Target, elongation factor 1-beta from a Thermoplasmata archaeon: MGEVVALIRVMPKDILDEAGMEKLKSRIEGRIKEPARLERMEVKDIAFGIKAINVTVVVPDAAGGADLVAESLSKIDEVESAEVVDVGRL

Starting nanobody, numbered sequentially rather than by an antibody scheme: EVQLVESGGGLVQTGGSLRLSCTASGSNLITYVTGWYRQVPGTQYELVAGIFIDGRLRYEDSVKGRFTISRDNAKNTLYLQMNSLKPEDTGMYYCAGLNVRTVYLSWGQGTQVTVSS

Folding the sequences together gives this model.
Amino acid sequence: MGEVVALIRVMPKDILDEAGMEKLKSRIEGRIKEPARLERMEVKDIAFGIKAINVTVVVPDAAGGADLVAESLSKIDEVESAEVVDVGRL
Amino acid sequence: EVQLVESGGGLVQTGGSLRLSCTASGSNLITYVTGWYRQVPGTQYELVAGIFIDGRLRYEDSVKGRFTISRDNAKNTLYLQMNSLKPEDTGMYYCAGLNVRTVYLSWGQGTQVTVSS
């Protein structure tokens, strides 16, 4: 049973100030539950003052695992989109 | 992706007004974060004003009260009304649209605004 590492780009609907970004990070953390685990979050500047969060998760090598995490993150109210942009095996 | 074409730039005296237009094709602007950037050549691009998908507006501090951004959804056109122009407003003005789902930033070709003393 292998694991995959997935990079999920989380794009907010709007500009978030520092407190808003910290709240979004906390919401992301709360949505990642076993068997998935959160490895890293990186904030990236995009445009118009909007920042995205690159979220690195490890999930079991099962069909749709990373996509299920991305779908869960996309349901956060502040989030415009959450998409898997890279995957790799462990 | 969206294609953007600016117009309305020109030479104007201090205190004057200009209205910039940005006509979009290929996609509907209502699904984009849209706005205007400006640049003096050799410097960094500066966000002037933006319209977010939920309709919220943002203005750079130095243009608040003087510039008004708006969008006509029926014409798929973004506007920037610039009043009380100052020499420091001189620059190349670009229309921009961010597709938040693909994270792709589309730019127009730019229109020159020159404000004389």
């Amino acid at each position: 049973m292998g694991e995959v590492v997935a990079l999920i780009r989380v794009m907010p609907k709007d500009i978030l100030d520092e407190a808003g970004m910290e709240k979004l990070k906390s919401r992301i953390e709360g949505r990642i539950k076993e068997p998935a685990r959160l490895e890293r979050m990186e904030v990236k500047d995009i445009a118009f003052g909007i920042k995205a969060i690159n979220v690195t998760v490890v999930v079991p090598d099962a069909a749709g695992g990373a996509d299920l995490v991305a779908e869960s993150l996309s349901k956060i109210d502040e989030v415009e989109s959450a998409e898997v942009v890279d995957v790799g095996r462990l | 992706e969206v294609q953007l074409v600016e117009s309305g730039g020109g030479l104007v005296q201090t205190g004057g007004s200009l209205r910039l237009s940005c006509t979009a094709s290929g996609s509907n602007l209502i699904t984009y974060v849209t706005g205007w950037y400006r640049q003096v050549p050799g410097t960094q691009y500066e966000l002037v004003a933006g319209i977010f998908i939920d309709g919220r507006l943002r203005y750079e501090d130095s243009v608040k009260g003087r510039f008004t951004i708006s969008r006509d959804n029926a014409k798929n056109t973004l506007y920037l009304q610039m009043n009380s122009l100052k020499p420091e407003d001189t620059g190349m003005y670009y229309c921009a649209g961010l597709n938040v789902r693909t994270v792709y930033l589309s730019w127009g070709q730019g229109t020159q605004v020159t404000v004389s003393s």

All structures and effects described here were computed, with each effect judged by comparing predicted interfaces, and none was measured.

## Variant 1: position 52

Replacing the binder's Phe52 with Tyr, in CDR2, had a large positive predicted effect. The phenylalanine had rested against the target's Ile15, Phe48 and Ile50. Tyrosine kept all three contacts, reached target Asp14 and hydrogen-bonded to the backbone of Phe48, presumably through its hydroxyl, adding a polar anchor without sacrificing the ring. Nearby, binder Ile53 and Asp54 gained backbone hydrogen bonds to Asp14, while binder Arg56 lost its salt bridge to it. This variant became the parent sequence.

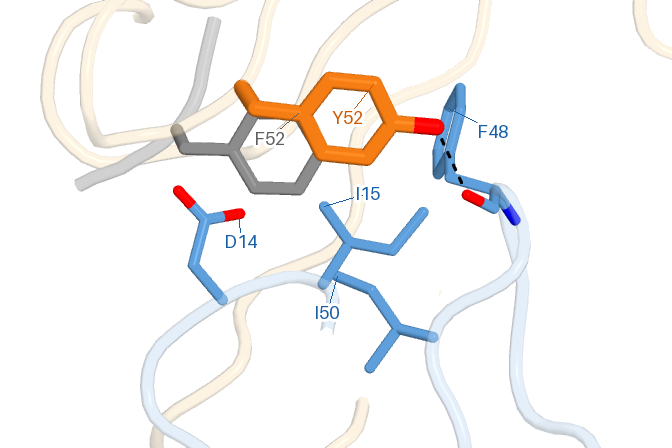
Phe52 to Tyr beside target Asp14, Ile15, Phe48 and Ile50, with the old side chain in gray, the new one in orange and target residues in blue. Throughout, dashed lines are the polar contacts of just the one model drawn; the text counts only contacts that most of the models share.

## Variant 2: positions 52, 101 and 103

Tyr52 to Asp, together with Arg101 to Tyr and Val103 to Leu in CDR3, ranked far worse than the parent sequence. No reliable complex was predicted. In the parent, Arg101 had only grazed target Glu80 and Ser81, and Val103 had lain against Arg9, Met11 and Ile46. Trading the ring at 52 for a carboxylate, beside a hydrophobic patch and the target's acidic Asp14, was a plausible cause, but the three effects could not be separated.

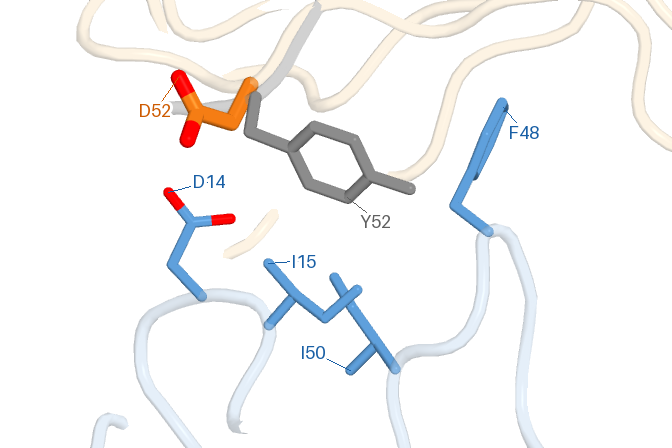
Tyr52 to Asp, overlaid on the parent's pose, with target Asp14, Ile15, Phe48 and Ile50.

## Variant 3: position 34

Thr34 to Tyr, in CDR1, was predicted to be harmful. Both residues made only marginal contact with target Phe48, so the larger ring bought no new packing, and binder Val100 lost its contact with target Met11. The added bulk may have disturbed the binder's loops indirectly.

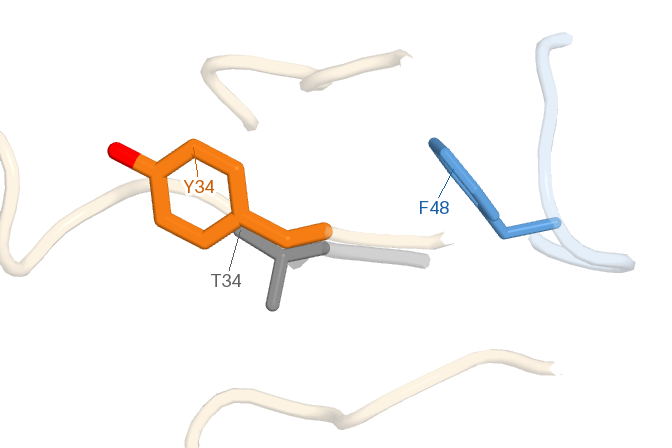
Thr34 to Tyr near target Phe48.

## Variant 4: position 101

With Arg101 to His, the design ranked worse. Arginine had brushed target Glu80 and Ser81, and histidine just as lightly brushed Arg9, Ser81 and Glu83. Binder Val100 gained a backbone hydrogen bond to Ser81. In CDR2, Arg56 recovered its salt bridge to target Asp14, but Ile53 and Asp54 lost their backbone bonds to it. Giving up a positive charge near the target's glutamates may have contributed, though these mixed changes did not settle the cause.

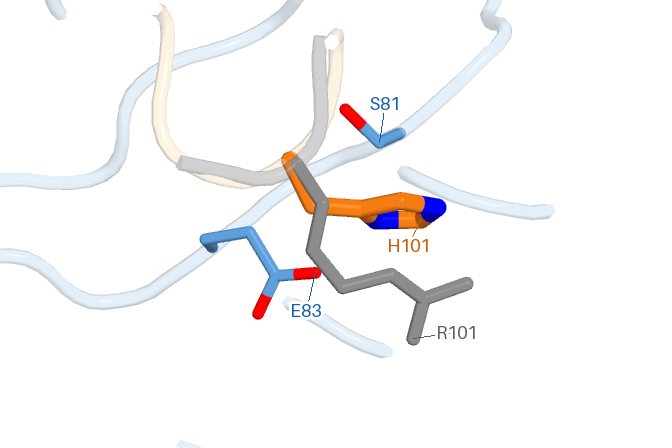
Arg101 to His with target Ser81 and Glu83, the parent binder overlaid on the new pose.

## Variant 5: positions 53, 96 and 105

The combination of Ile53 to Tyr, Ala96 to Met and Leu105 to Phe was predicted to be very harmful, and it left the binder without a dependable pose. The original residues had touched target Asp14, Phe48 and Ala47, respectively. All three replacements added bulk at existing contacts, which suggested crowding without identifying where.

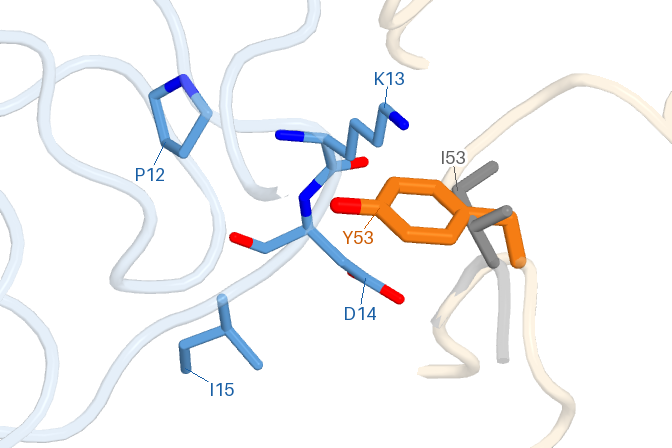
Ile53 to Tyr, placed on the parent's pose, with target Pro12, Lys13, Asp14 and Ile15.

## Variant 6: position 52

For Tyr52 to Val, the predicted effect was strongly negative. This single replacement was enough to leave the complex unresolved. Valine is hydrophobic, but it was probably too short to span target Ile15, Phe48 and Ile50, and it had no hydroxyl to offer the Phe48 backbone.

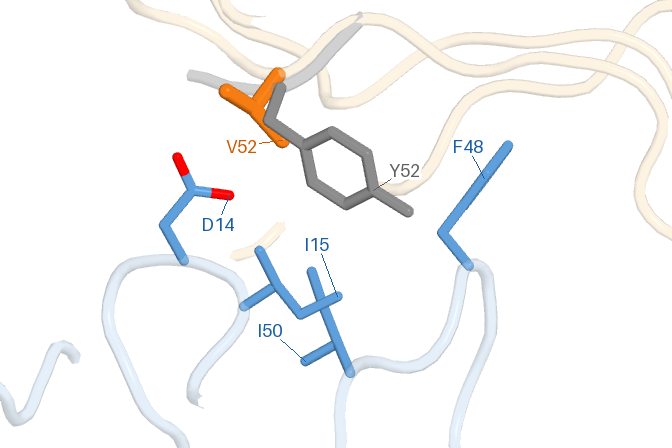
Tyr52 to Val, superimposed on the parent's pose, with target Asp14, Ile15, Phe48 and Ile50.

## Variant 7: positions 34, 53 and 101

Thr34 to Val, Ile53 to Arg and Arg101 to Lys together ranked better. Arg53 exchanged isoleucine's contacts with target Asp14 for a hydrogen bond to the Lys13 backbone and a salt bridge to Glu80. Lys101 settled against Glu80, which arginine had only skimmed, while Val34 stayed at the fringe of target Phe48. Binder Ala96 and Leu98 lost contact with target Phe48 and Ile50, respectively. Better engagement of the acidic Glu80 was a reasonable explanation, although no replacement was tested alone. All three were carried into the new parent sequence.

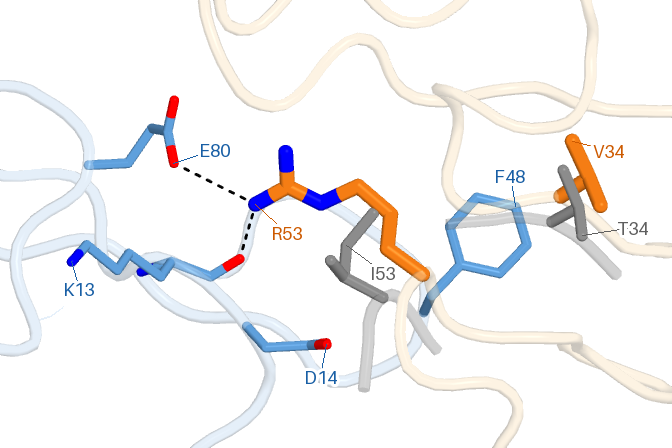
Ile53 to Arg and Thr34 to Val with target Lys13, Asp14, Phe48 and Glu80.

## Variant 8: position 52

Tyr52 to Trp ranked far below the parent sequence. The indole still covered target Ile15, Phe48 and Ile50, but the Asp14 contact and the hydrogen bond to the Phe48 backbone disappeared. Binder Arg58 also lost its bond to that backbone. As with the original phenylalanine, aromatic packing apparently could not substitute for a well-placed hydroxyl.

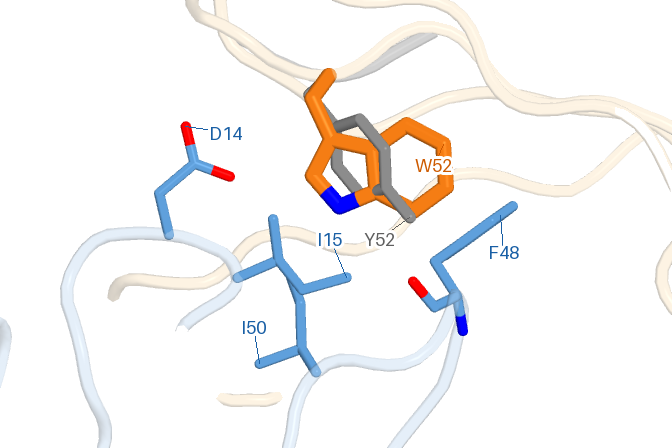
Tyr52 to Trp among target Asp14, Ile15, Phe48 and Ile50.

## Variant 9: positions 35, 52 and 98

Combining Gly35 to Asp, Tyr52 to Leu and Leu98 to Trp had a large negative predicted effect, with no trustworthy pose to inspect. All three positions had bordered target Phe48, with Gly35 only just reaching it and Leu98 also contacting Ile46. The variant put a charge and a bulky ring near that hydrophobic side chain while removing the tyrosine, and any of these could have been responsible.

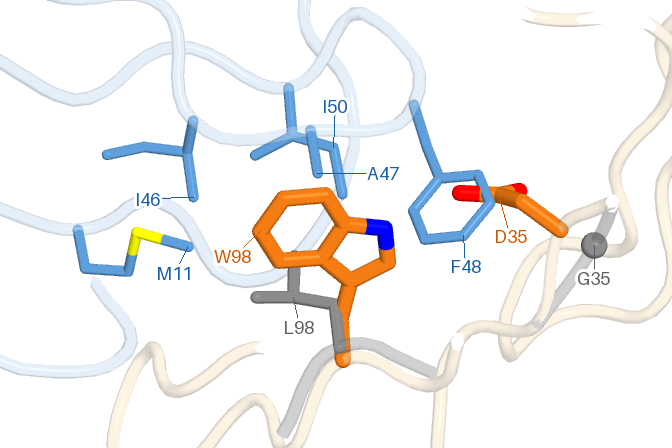
Leu98 to Trp and Gly35 to Asp, laid over the parent's pose, with target Met11, Ile46, Ala47, Phe48 and Ile50.

## Variant 10: position 52

Tyr52 to Thr was predicted to be strongly harmful. As with valine, no convincing complex emerged. Threonine has a hydroxyl, but on so short a side chain it probably could neither reach the backbone of target Phe48 nor make up for the ring's packing.

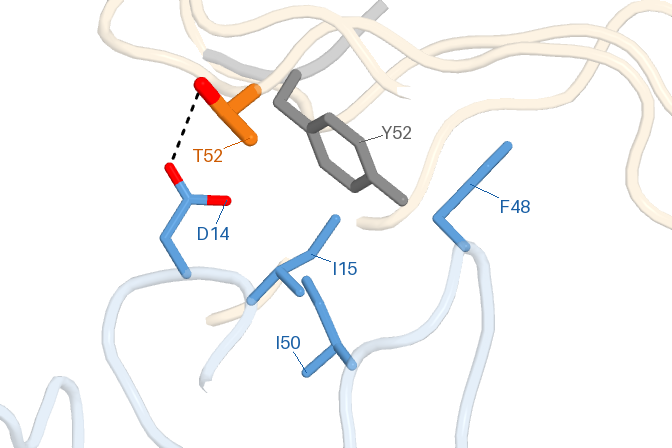
Tyr52 to Thr with target Asp14, Ile15, Phe48 and Ile50.

## Variant 11: positions 52, 101 and 105

A variant carrying Tyr52 to Trp, Lys101 to Arg and Leu105 to Arg ranked much worse. Arg101 formed a salt bridge with target Glu80, and Arg105 traded leucine's contact with Ala47 for packing and a hydrogen bond to the backbone of Ile46. Trp52, however, retained only its packing on target Phe48. Binder Val33, Arg58 and Val100 also lost interactions with target Ile50, Phe48 and Met11, respectively. Tryptophan had already been very costly alone, so the arginines could not be judged, except that they did not rescue it.

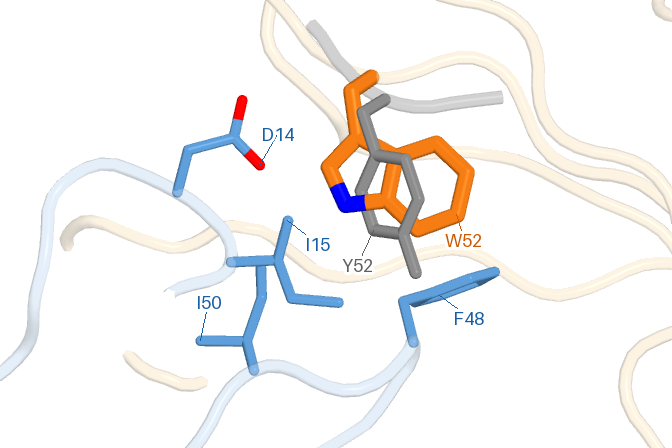
Tyr52 to Trp alongside target Asp14, Ile15, Phe48 and Ile50.

## Variant 12: position 105

The predicted effect of Leu105 to Asp, in CDR3, was negative. Leucine had leaned on target Ala47, whereas aspartate found no consistent partner, and binder Arg58 lost its hydrogen bond to the target's Phe48 backbone. A carboxylate seemed poorly suited to this nonpolar stretch of strand.

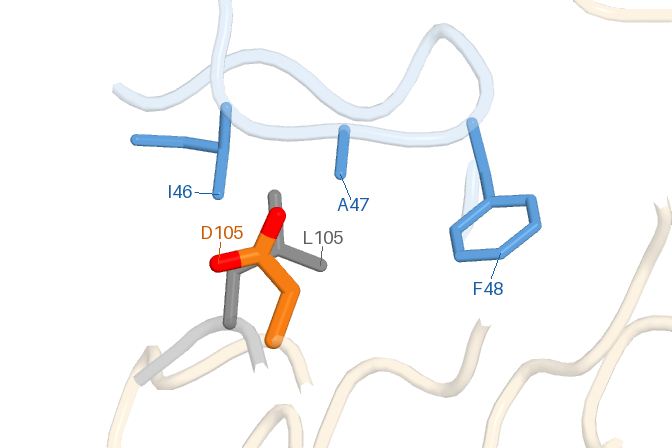
Leu105 to Asp near target Ile46, Ala47 and Phe48.

## Variant 13: position 56

Arg56 to Ser, in CDR2, was predicted to be harmless, ranking about level with the parent sequence, which was kept. The arginine had been only loosely associated with target Asp14 and Ile15, and serine made no stable contact, so there was apparently little to lose. Binder Ala96 regained contact with target Phe48 while Arg58 lost its bond there, suggesting that losing this bond alone did not explain the earlier declines.

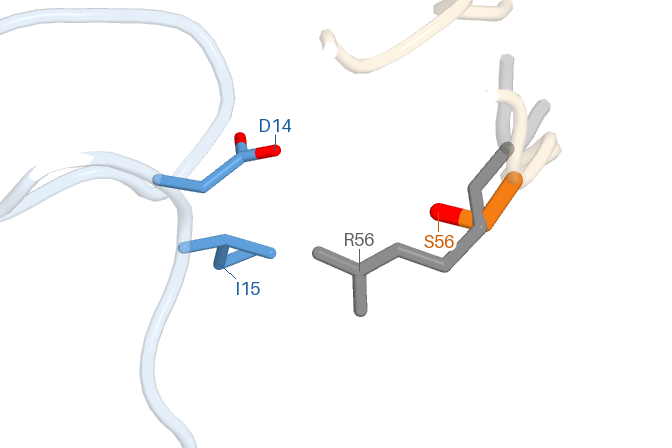
Arg56 to Ser near target Asp14 and Ile15.

## Variant 14: position 103

Val103 to Ala was predicted to be helpful. Alanine kept all of valine's contacts, with target Arg9, Met11 and Ile46. Binder Lys101 and Thr102 gained backbone hydrogen bonds to target Ser81 and Arg9, respectively, and Leu98 returned to Ile50, although Tyr52 lost its contact with Asp14. The smaller side chain probably let CDR3 lie closer to the target's strands. This became the parent sequence.

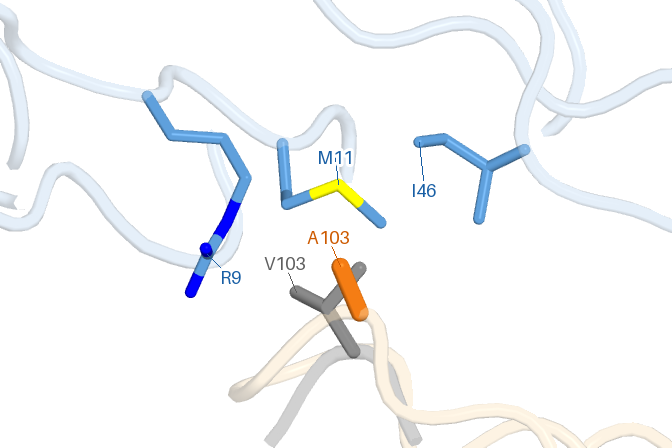
Val103 to Ala against target Arg9, Met11 and Ile46.

## Variant 15: positions 99, 100 and 105

Asn99 to Leu, Val100 to Ile and Leu105 to Val, all in CDR3, had a positive predicted effect. Where Val100 had packed only against target Glu80, isoleucine also reached Met11 and Ile50. Position 99 had no lasting target contact before or after. Val105 only skirted Ile46 and Ala47, loosening leucine's hold on Ala47, and binder Lys101 lost its packing against Glu80. Better hydrophobic filling at 100 was the most visible gain, but it was not isolated. The three replacements passed into the parent sequence.

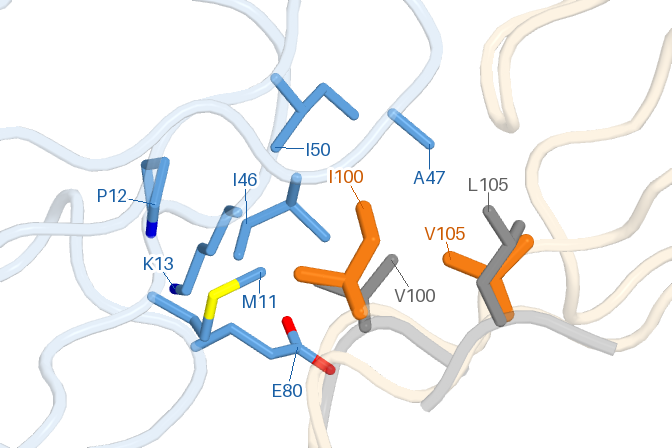
Val100 to Ile and Leu105 to Val with target Met11, Pro12, Lys13, Ile46, Ala47, Ile50 and Glu80.

## Variant 16: position 100

Ile100 to Phe ranked far worse. Phenylalanine retained the contacts with target Met11, Ile50 and Glu80 and added Pro12 and Lys13, while binder Val105 gained packing on Ala47. These contacts did not explain the drop, though the rigid ring may have been too large for the site.

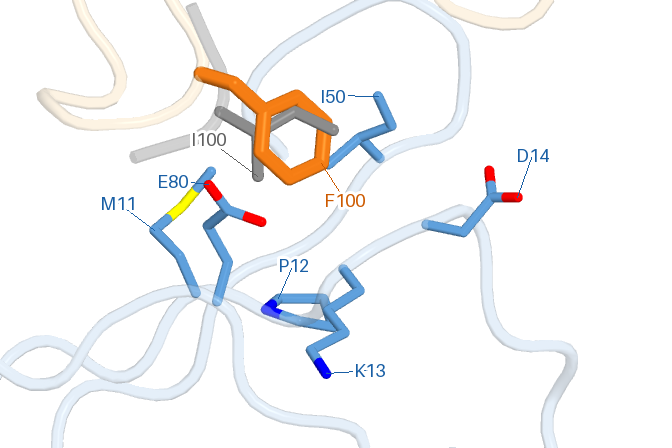
Ile100 to Phe among target Met11, Pro12, Lys13, Asp14, Ile50 and Glu80.

## The resulting design

Variant 15 was the best overall, ranking far better than the starting nanobody and giving a confidently predicted interface. It carried Val34, Tyr52, Arg53, Leu99, Ile100, Lys101, Ala103 and Val105 as replacements.

Final sequence: EVQLVESGGGLVQTGGSLRLSCTASGSNLITYVVGWYRQVPGTQYELVAGIYRDGRLRYEDSVKGRFTISRDNAKNTLYLQMNSLKPEDTGMYYCAGLLIKTAYVSWGQGTQVTVSS

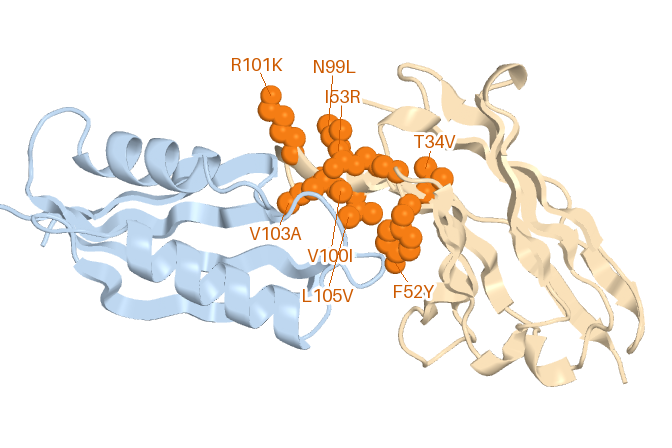
The final complex, with the target in pale blue, the binder in pale orange and side chains that differ from the start as orange spheres.

The predictions favored a binder that surrounded target Phe48 with nonpolar side chains and hydrogen-bonded to its backbone. Binder Val33, Tyr37, Leu47, Tyr52 and Leu98 supplied the packing, while Tyr37, Tyr52 and Arg58 supplied the bonds. The clearest preference was for tyrosine at 52, since every alternative examined there, alone or in combination, ranked far worse.

In CDR3, the predictions favored a small residue at 103, with backbone bonds from 101 and 102 to target Ser81 and Arg9. They also supported a medium aliphatic residue at 100 against target Met11 and Ile50, and basic residues at 53 and 101 near target Glu80, although Ile100, Arg53 and Lys101 each arrived with other replacements. Position 56 tolerated serine. Beyond losing Tyr52, the changes they disfavored were tyrosine at 34, phenylalanine at 100, histidine at 101 and aspartate at 105.